The target was a DUF6922 domain-containing protein from the Microgenomates group.

Target sequence: MSIPKFLQTYLASYDLSKMDIQRDKDIIITEILNKGDGKALDWLVKSYKRNEIKEIVSKPVRGSWMRSVLDYWIKVFDLDIPKLVYNKSIINLNPY

Starting binder: MSEEEKFAKAFSEAGDEITNFINEHGKKYGLSSKEVRKKFPDEIFKRLPEKLSKGGFKSSPESIMRTQKKLFEEDEEEEQQ

Modelled complex:
Amino acid sequence: MSIPKFLQTYLASYDLSKMDIQRDKDIIITEILNKGDGKALDWLVKSYKRNEIKEIVSKPVRGSWMRSVLDYWIKVFDLDIPKLVYNKSIINLNPY
Amino acid sequence: MSEEEKFAKAFSEAGDEITNFINEHGKKYGLSSKEVRKKFPDEIFKRLPEKLSKGGFKSSPESIMRTQKKLFEEDEEEEQQ
């Protein structure tokens, strides 16, 4: 398995032994950007190209993002996301 | 304050720092957002490690600067033919 075990904390609902870095990059990038710390983020930028990470933020996964976190990464990558896509990406359980 | 609220607030404040910095330097130097991002990447990230640490983002200041700056700066191939 090429995904480090320390990432299990940020991928709690997933079985790392069944994940693939390329196939599951949408999930992995989304979860680390939303829940990861500096060590997880350091791994992320070594494992994917900037454009791959930017693409995931530009088409945010439905129901998977904290609003303040997505807003931050949108500013980092200088993105303009359609309002409908943005609104659908936000986790409804915690509006903070 | 809950950990989720602290984490969310830290990211909101860090994002505001990026926006404010870009707007202020764009006005001061007559630069577009892209030009500010290329010319002053180090200056904007000097304050982000402190802001993110307040929200429980565990990392060294050097690691935060390196990773955030890398994602903030566009690759040369993206800008050039």
């Amino acid at each position: 398995m090429s995904i480090p075990k320390f990432l299990q904390t940020y991928l709690a609902s997933y079985d790392l032994s069944k994940m693939d870095i390329q196939r599951d990059k949408d999930i992995i990038i989304t979860e680390i950007l939303n829940k990861g710390d500096g060590k997880a983020l350091d791994w992320l930028v070594k494992s994917y190209k900037r454009n791959e990470i930017k693409e995931i933020v530009s088409k945010p996964v439905r129901g998977s993002w904290m609003r303040s976190v997505l807003d931050y990464w949108i500013k980092v990558f200088d993105l303009d996301i359609p309002k409908l896509v943005y609104n659908k990406s936000i986790i409804n359980l915690n509006p903070y | 304050m809950s950990e989720e609220e602290k984490f969310a607030k830290a990211f909101s404040e860090a994002g505001d720092e990026i926006t404010n910095f870009i707007n202020e330097h764009g006005k001061k130097y007559g630069l577009s957002s892209k030009e500010v991002r290329k010319k002053f990447p180090d200056e904007i990230f000097k304050r982000l490690p402190e802001k993110l640490s307040k929200g429980g983002f565990k990392s060294s200041p050097e690691s935060i600067m390196r990773t955030q700056k890398k994602l903030f700066e566009e690759d040369e191939e993206e800008e050039q033919q």

All structures and binding effects described here were predicted by computation, and none was measured.

## Step 1: Asp16, Arg37 and Leu71

The binder received phenylalanine in place of Asp16, asparagine in place of Arg37 and histidine in place of Leu71. On the target, Asp16 had formed a salt bridge with Lys75, Arg37 had bridged to Asp78 and hydrogen-bonded to the Lys75 and Val76 backbone, and Leu71 had packed against Val45, Ile53, Trp73 and Phe77.

The variant scored far below the starting design, which remained the parent. No reliable binding pose emerged. Losing charge pairs while putting a polar ring into a hydrophobic patch was probably too much, though no swap could be singled out.

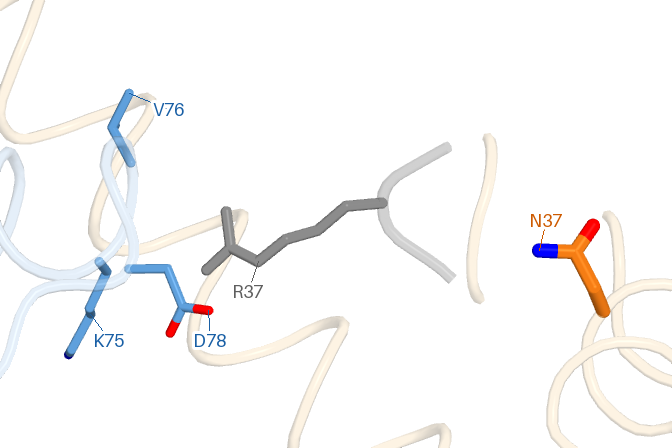
Asparagine in place of Arg37 near target Lys75, Val76 and Asp78, with the old side chain gray, the new one orange and target residues blue. Here and below, any dashes link polar atoms that lie close in one sampled model; the text goes by what most predictions agree on, which may be fewer bonds.

## Step 2: Ala10

Glycine went in place of Ala10, a first-helix residue with no steady target contact.

This design was predicted to bind better and became the parent. Gly10 also stayed off the target, and binder Glu78 lost its salt bridge to target Arg50, so the contacts did not explain the gain.

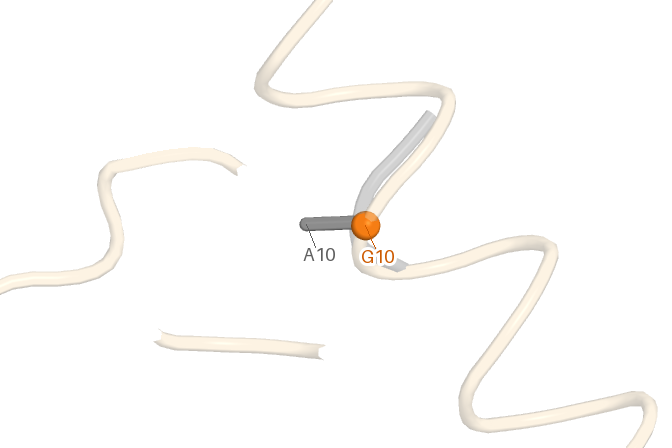
Glycine in place of Ala10, with no target residue close enough to draw.

## Step 3: Asp16 and Gln68

Glutamate was put in place of Asp16, the partner of target Lys75, and threonine in place of Gln68, which had hydrogen-bonded to target Tyr72 and packed on it and Trp73.

Predicted binding was worse, and both swaps were dropped. Glu16 only grazed Lys75, while Thr68 kept the hydrogen bond but packed on target Val76 instead of the rings. The binder's Phe57–Lys58 loop also lost its hold around target Gly38. Side-chain length may have mattered at either position.

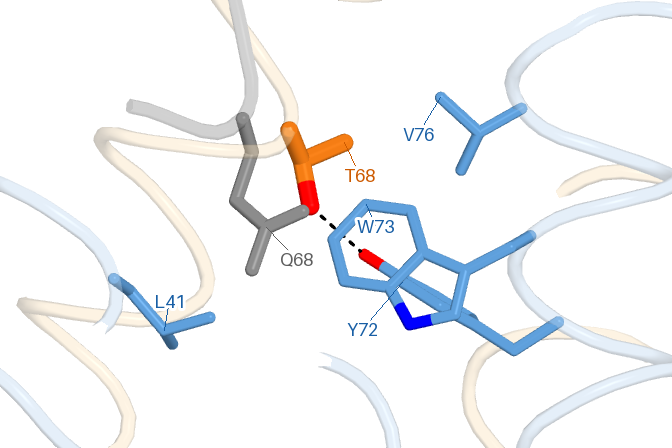
Threonine in place of Gln68, with target Leu41, Tyr72, Trp73 and Val76.

## Step 4: Glu4 and Ser12

The first helix took phenylalanine in place of Glu4 and glutamine in place of Ser12. The old residues had only brushed target Met66 and Ser68, respectively.

The variant scored level with the parent, which was kept. Phe4 packed on Met66 and Gln12 stayed marginal, suggesting that extra contact at this edge was worth little.

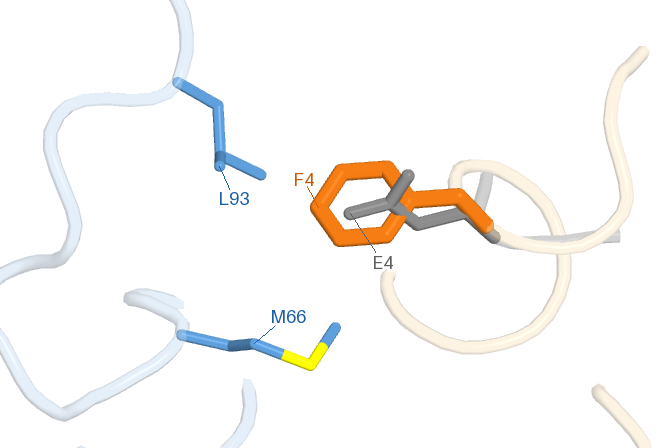
Phenylalanine in place of Glu4, with target Met66 and Leu93.

## Step 5: Glu3 and Phe7

This step tried lysine in place of Glu3, which had no steady contact, and arginine in place of Phe7, which had rested on target Met66.

Predicted binding hardly moved, and the parent stayed. Lys3 remained clear of the target. Arg7 hydrogen-bonded to the backbone of target Asn34 and Gly36 and packed on Lys35, apparently an even trade for the hydrophobic contact.

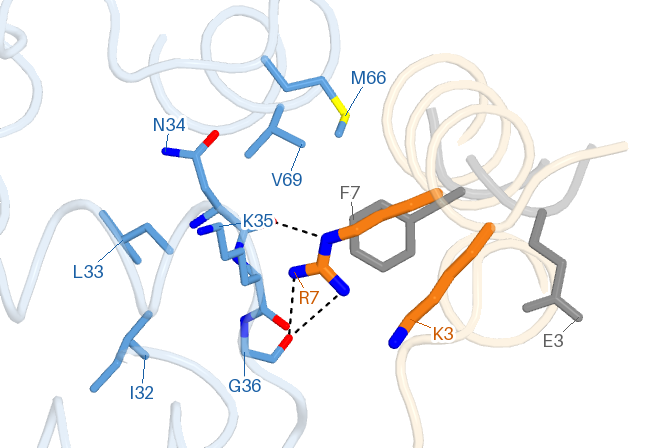
Arginine in place of Phe7 and lysine in place of Glu3, with target Asn34, Lys35, Gly36 and Met66.

## Step 6: Glu4 and Ala8

Arginine went in place of Glu4, at the fringe of target Met66, and methionine in place of Ala8, whose backbone had hydrogen-bonded to target Ser68.

The design scored about the same as the parent and was set aside. Arg4 reached target Leu93, and Met8 packed on Met66 while keeping the hydrogen bond. Both positions seemed to have room for longer side chains.

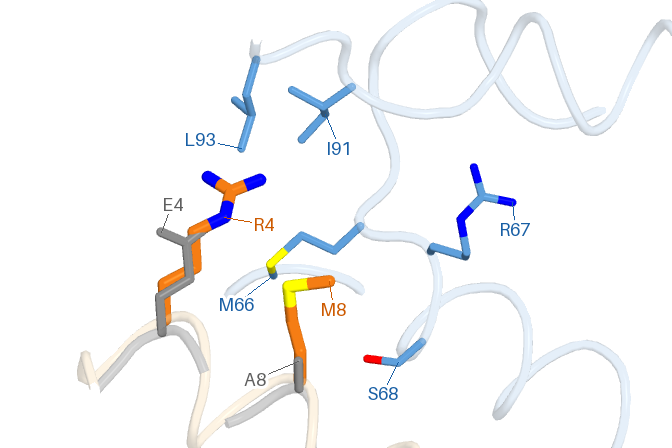
Methionine in place of Ala8 and arginine in place of Glu4, with target Met66, Ser68 and Leu93.

## Step 7: Leu71, Phe72 and Glu73

The swaps were isoleucine in place of Leu71, leucine in place of Phe72 and isoleucine in place of Glu73. Leu71 had filled the target's hydrophobic patch, Phe72 had packed on target Val76, and all three backbones had hydrogen-bonded to target Arg50.

The result was predicted to bind far worse and was discarded. It had no dependable pose. Isoleucine branches close to the backbone and may have distorted this helix end, although the loss of the Phe72 ring could also have contributed.

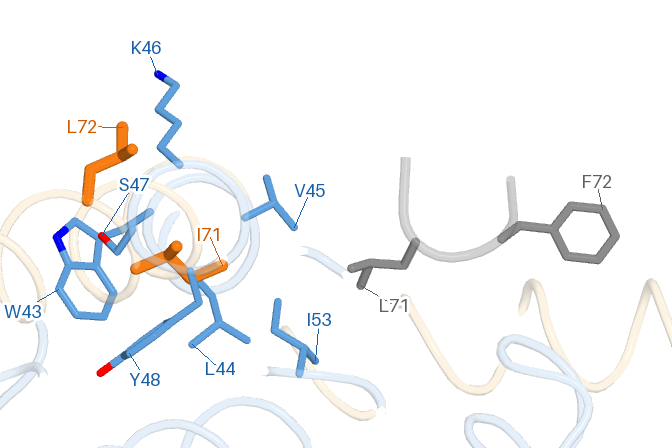
Isoleucine in place of Leu71 and leucine in place of Phe72, overlaid beside target Val45, Lys46 and Ile53.

## Step 8: Ala8, Ser63 and Glu73

The binder took leucine in place of Ala8, threonine in place of Ser63 and leucine in place of Glu73. Ala8 and Glu73 had made backbone hydrogen bonds to target Ser68 and Arg50, respectively, and Ser63 had skimmed target Gly38.

This variant scored above the parent and replaced it. On the target, Leu8 packed on Met66 and Ser68, Thr63 packed on Gly38, and Leu73 kept the Arg50 bond. Binder Glu78 regained its Arg50 salt bridge, while Phe7 eased off Met66. Fuller packing probably helped, but the credit could not be divided.

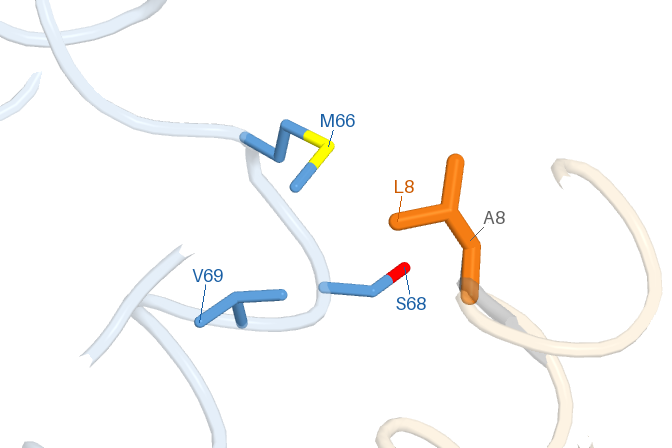
Leucine in place of Ala8, with target Met66, Ser68 and Val69.

## Step 9: Lys70, Glu74 and Glu78

Proline went in place of Lys70, leucine in place of Glu74 and lysine in place of Glu78. On the target, Lys70 had packed on Val45 and hydrogen-bonded to its backbone, Glu74 had grazed Arg50 and Lys54, and Glu78 had paired with Arg50 and packed on Asn51.

Predicted binding was far worse, so the parent stood. The binder adopted a different pose, with Pro70 and Lys78 lacking steady contacts and Leu74 just reaching target Arg62. Proline may have disrupted the fourth helix, and the charge changes likely suited this basic surface poorly.

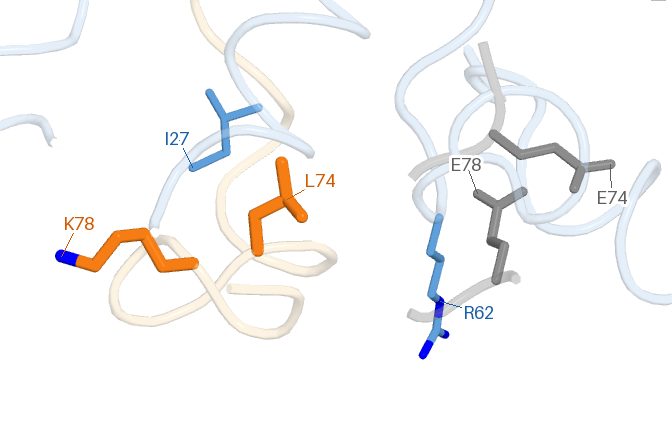
Lysine in place of Glu78 and leucine in place of Glu74, overlaid beside target Ile27 and Arg62.

## Step 10: Glu77

Arginine was tried in place of Glu77, a fifth-helix residue in faint contact with target Lys49.

The variant scored on a par with the parent and was not kept. Arg77 made no steady contact, although binder Arg37 regained its salt bridge to target Asp78. Position 77 seemed too peripheral for its charge to matter.

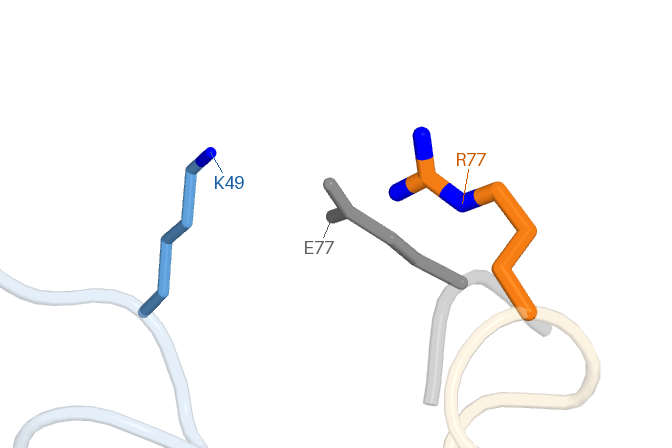
Arginine in place of Glu77, with target Lys49.

## Step 11: Phe57

Tryptophan went in place of Phe57, a loop residue that had lain against target Asp37 and Gly38.

The swap was predicted to bind far worse and was dropped. Trp57 kept those contacts and added target Leu41, but binder Lys58 lost its backbone hydrogen bond to Gly38, while Ser59 gained a bond there. The larger ring may have pushed the loop out of a close fit.

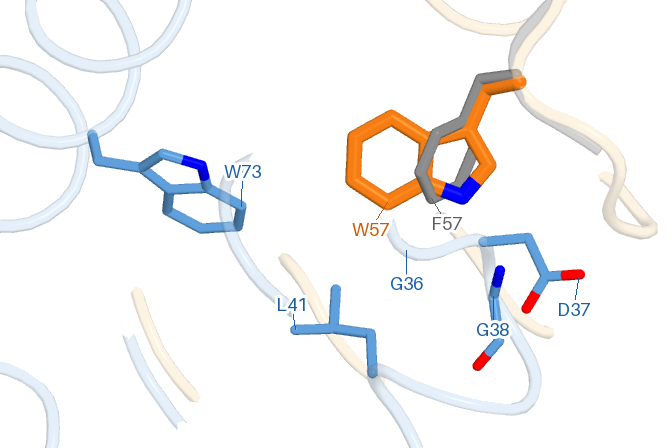
Tryptophan in place of Phe57, with target Asp37, Gly38, Leu41 and Trp73.

## Step 12: Phe11

The first helix received isoleucine in place of Phe11, which had packed on target Ser68, Val69 and Tyr72.

The design scored far below the parent, so phenylalanine stayed. Ile11 touched the same residues, leaving the drop unexplained by contacts alone. A flat aromatic ring may have fitted beside Tyr72 better than a smaller, branched side chain.

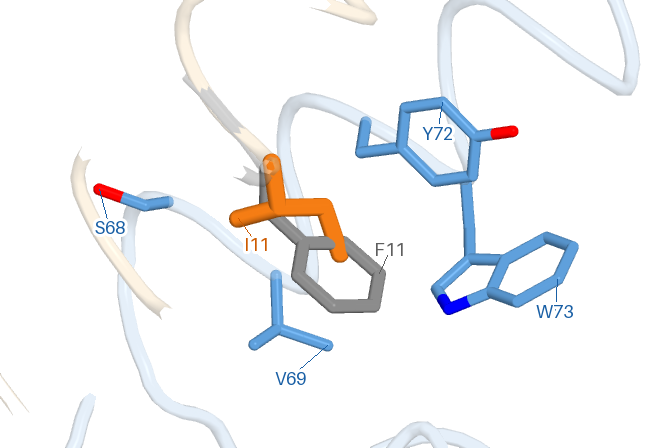
Isoleucine in place of Phe11, with target Ser68, Val69, Tyr72 and Trp73.

## Step 13: Phe45 and Lys51

The third helix took methionine in place of Phe45 and isoleucine in place of Lys51. Neither old residue had steadily touched the target.

Predicted binding was better, and this became the parent. The new residues also lay off the interface. Binder Arg37 recovered its salt bridge to target Asp78, while Phe11 and Ile18 stopped packing on target Ser68 and Tyr72, respectively. The benefit was presumably indirect, perhaps through the binder's own packing.

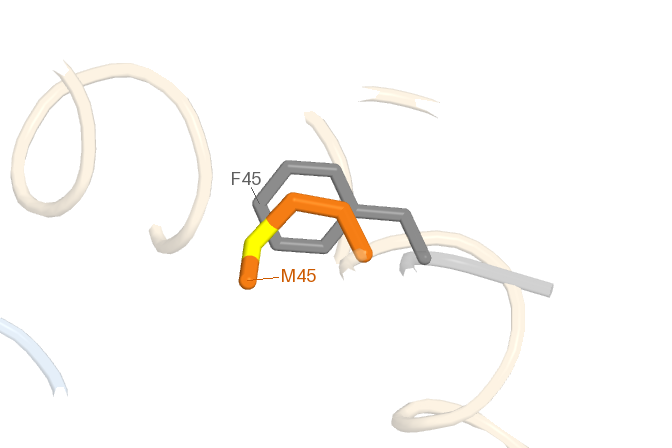
Methionine in place of Phe45, with no target residue close enough to draw.

## Step 14: Phe7

Arginine in place of Phe7 was tested alone. In this parent, Phe7 had only light contact with target Asn34, Met66 and Val69.

The prediction was essentially unchanged, and the parent was retained. Arg7 again bonded to the backbone of target Asn34 and Gly36 and packed on Lys35, suggesting that either side chain served here.

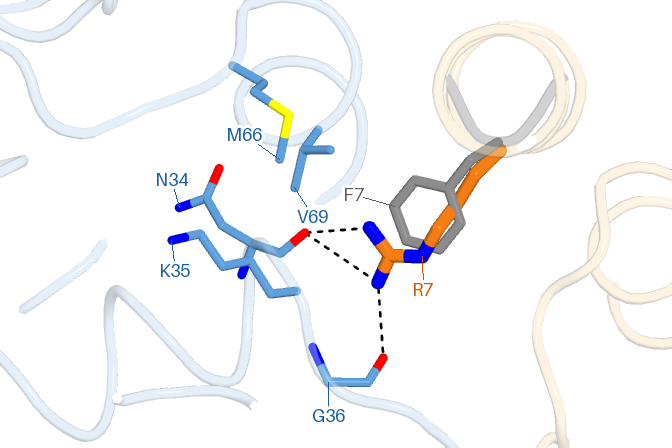
Arginine in place of Phe7, with target Asn34, Lys35, Gly36, Met66 and Val69.

## Step 15: Thr67

Isoleucine went in place of Thr67, which had packed from the fourth helix onto target Leu41 and Asp42.

The variant scored below the parent and was set aside. Ile67 additionally reached target Gly38 and Val45, but binder Gln68 stopped packing on target Tyr72 and Trp73, and first-helix contacts shifted. The extra bulk may have changed how the binder sat.

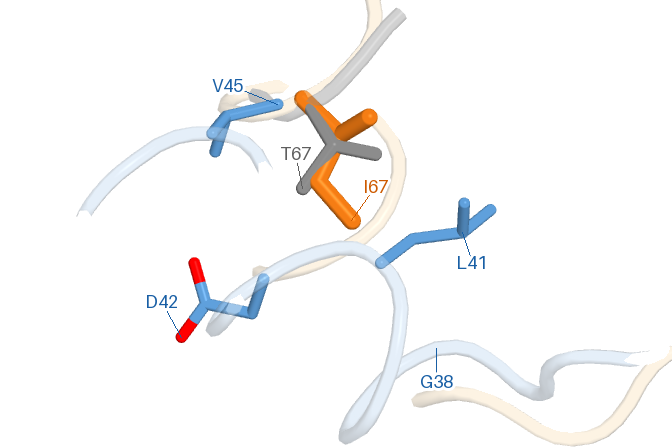
Isoleucine in place of Thr67, with target Gly38, Leu41, Asp42 and Val45.

## Step 16: Glu3, Gly30 and Thr67

Isoleucine in place of Thr67, the neighbour of target Leu41 and Asp42, was combined with lysine in place of Glu3 and asparagine in place of Gly30, both away from the interface.

This design was predicted to bind worse, and the parent stayed. Lys3 and Asn30 made no steady contact. Ile67 again reached target Val45, and this time binder Leu71 lost target Ile53. Both isoleucine variants thus loosened a neighbour's packing, consistent with crowding.

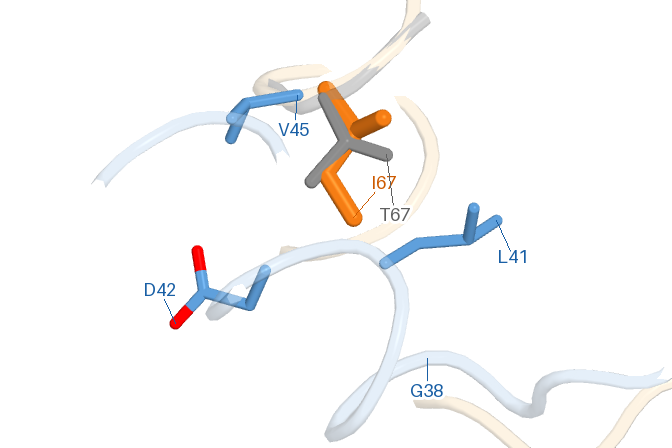
Isoleucine in place of Thr67, shown against target Gly38, Leu41, Asp42 and Val45.

## The final design

The best design came from step 13 and carried Leu8, Gly10, Met45, Ile51, Thr63 and Leu73. It was predicted to bind far better than the start, with a confidently modelled interface.

Final binder: MSEEEKFLKGFSEAGDEITNFINEHGKKYGLSSKEVRKKFPDEIMKRLPEILSKGGFKSSPETIMRTQKKLFLEDEEEEQQ

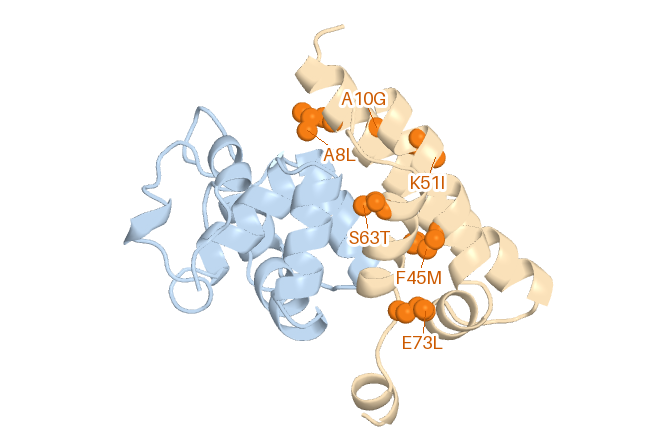
The final complex, with the target pale blue, the binder pale orange and side chains that differ from the start as orange spheres.

## What the predictions favored

The predictions favored a closely fitted hydrophobic centre. Binder Leu71 occupied the target patch of Val45, Ile53, Trp73 and Phe77, with Phe72 on target Val76 and Gln68 against target Tyr72 and Trp73. Single swaps supported phenylalanine at binder positions 11 and 57 and the compact Thr67. The favored design also had binder Leu8 on target Met66 and Thr63 on target Gly38.

Around this centre, binder Asp16, Arg37, Arg66 and Glu78 paired with target Lys75, Asp78, Asp42 and Arg50/Lys54, respectively. The binder backbone hydrogen-bonded to target Gly38 and Arg50. Most of this support was inferred from contacts and combined swaps.

The swaps to avoid were isoleucine at binder position 11 or 67 and tryptophan at 57, along with combinations that replaced Leu71, shortened Gln68, or put proline at 70 and a positive charge at 78. Binder positions 3, 4, 7, 12 and 77 tolerated the swaps tried. Added contacts alone did not ensure better predicted binding, and some gains came from positions off the interface.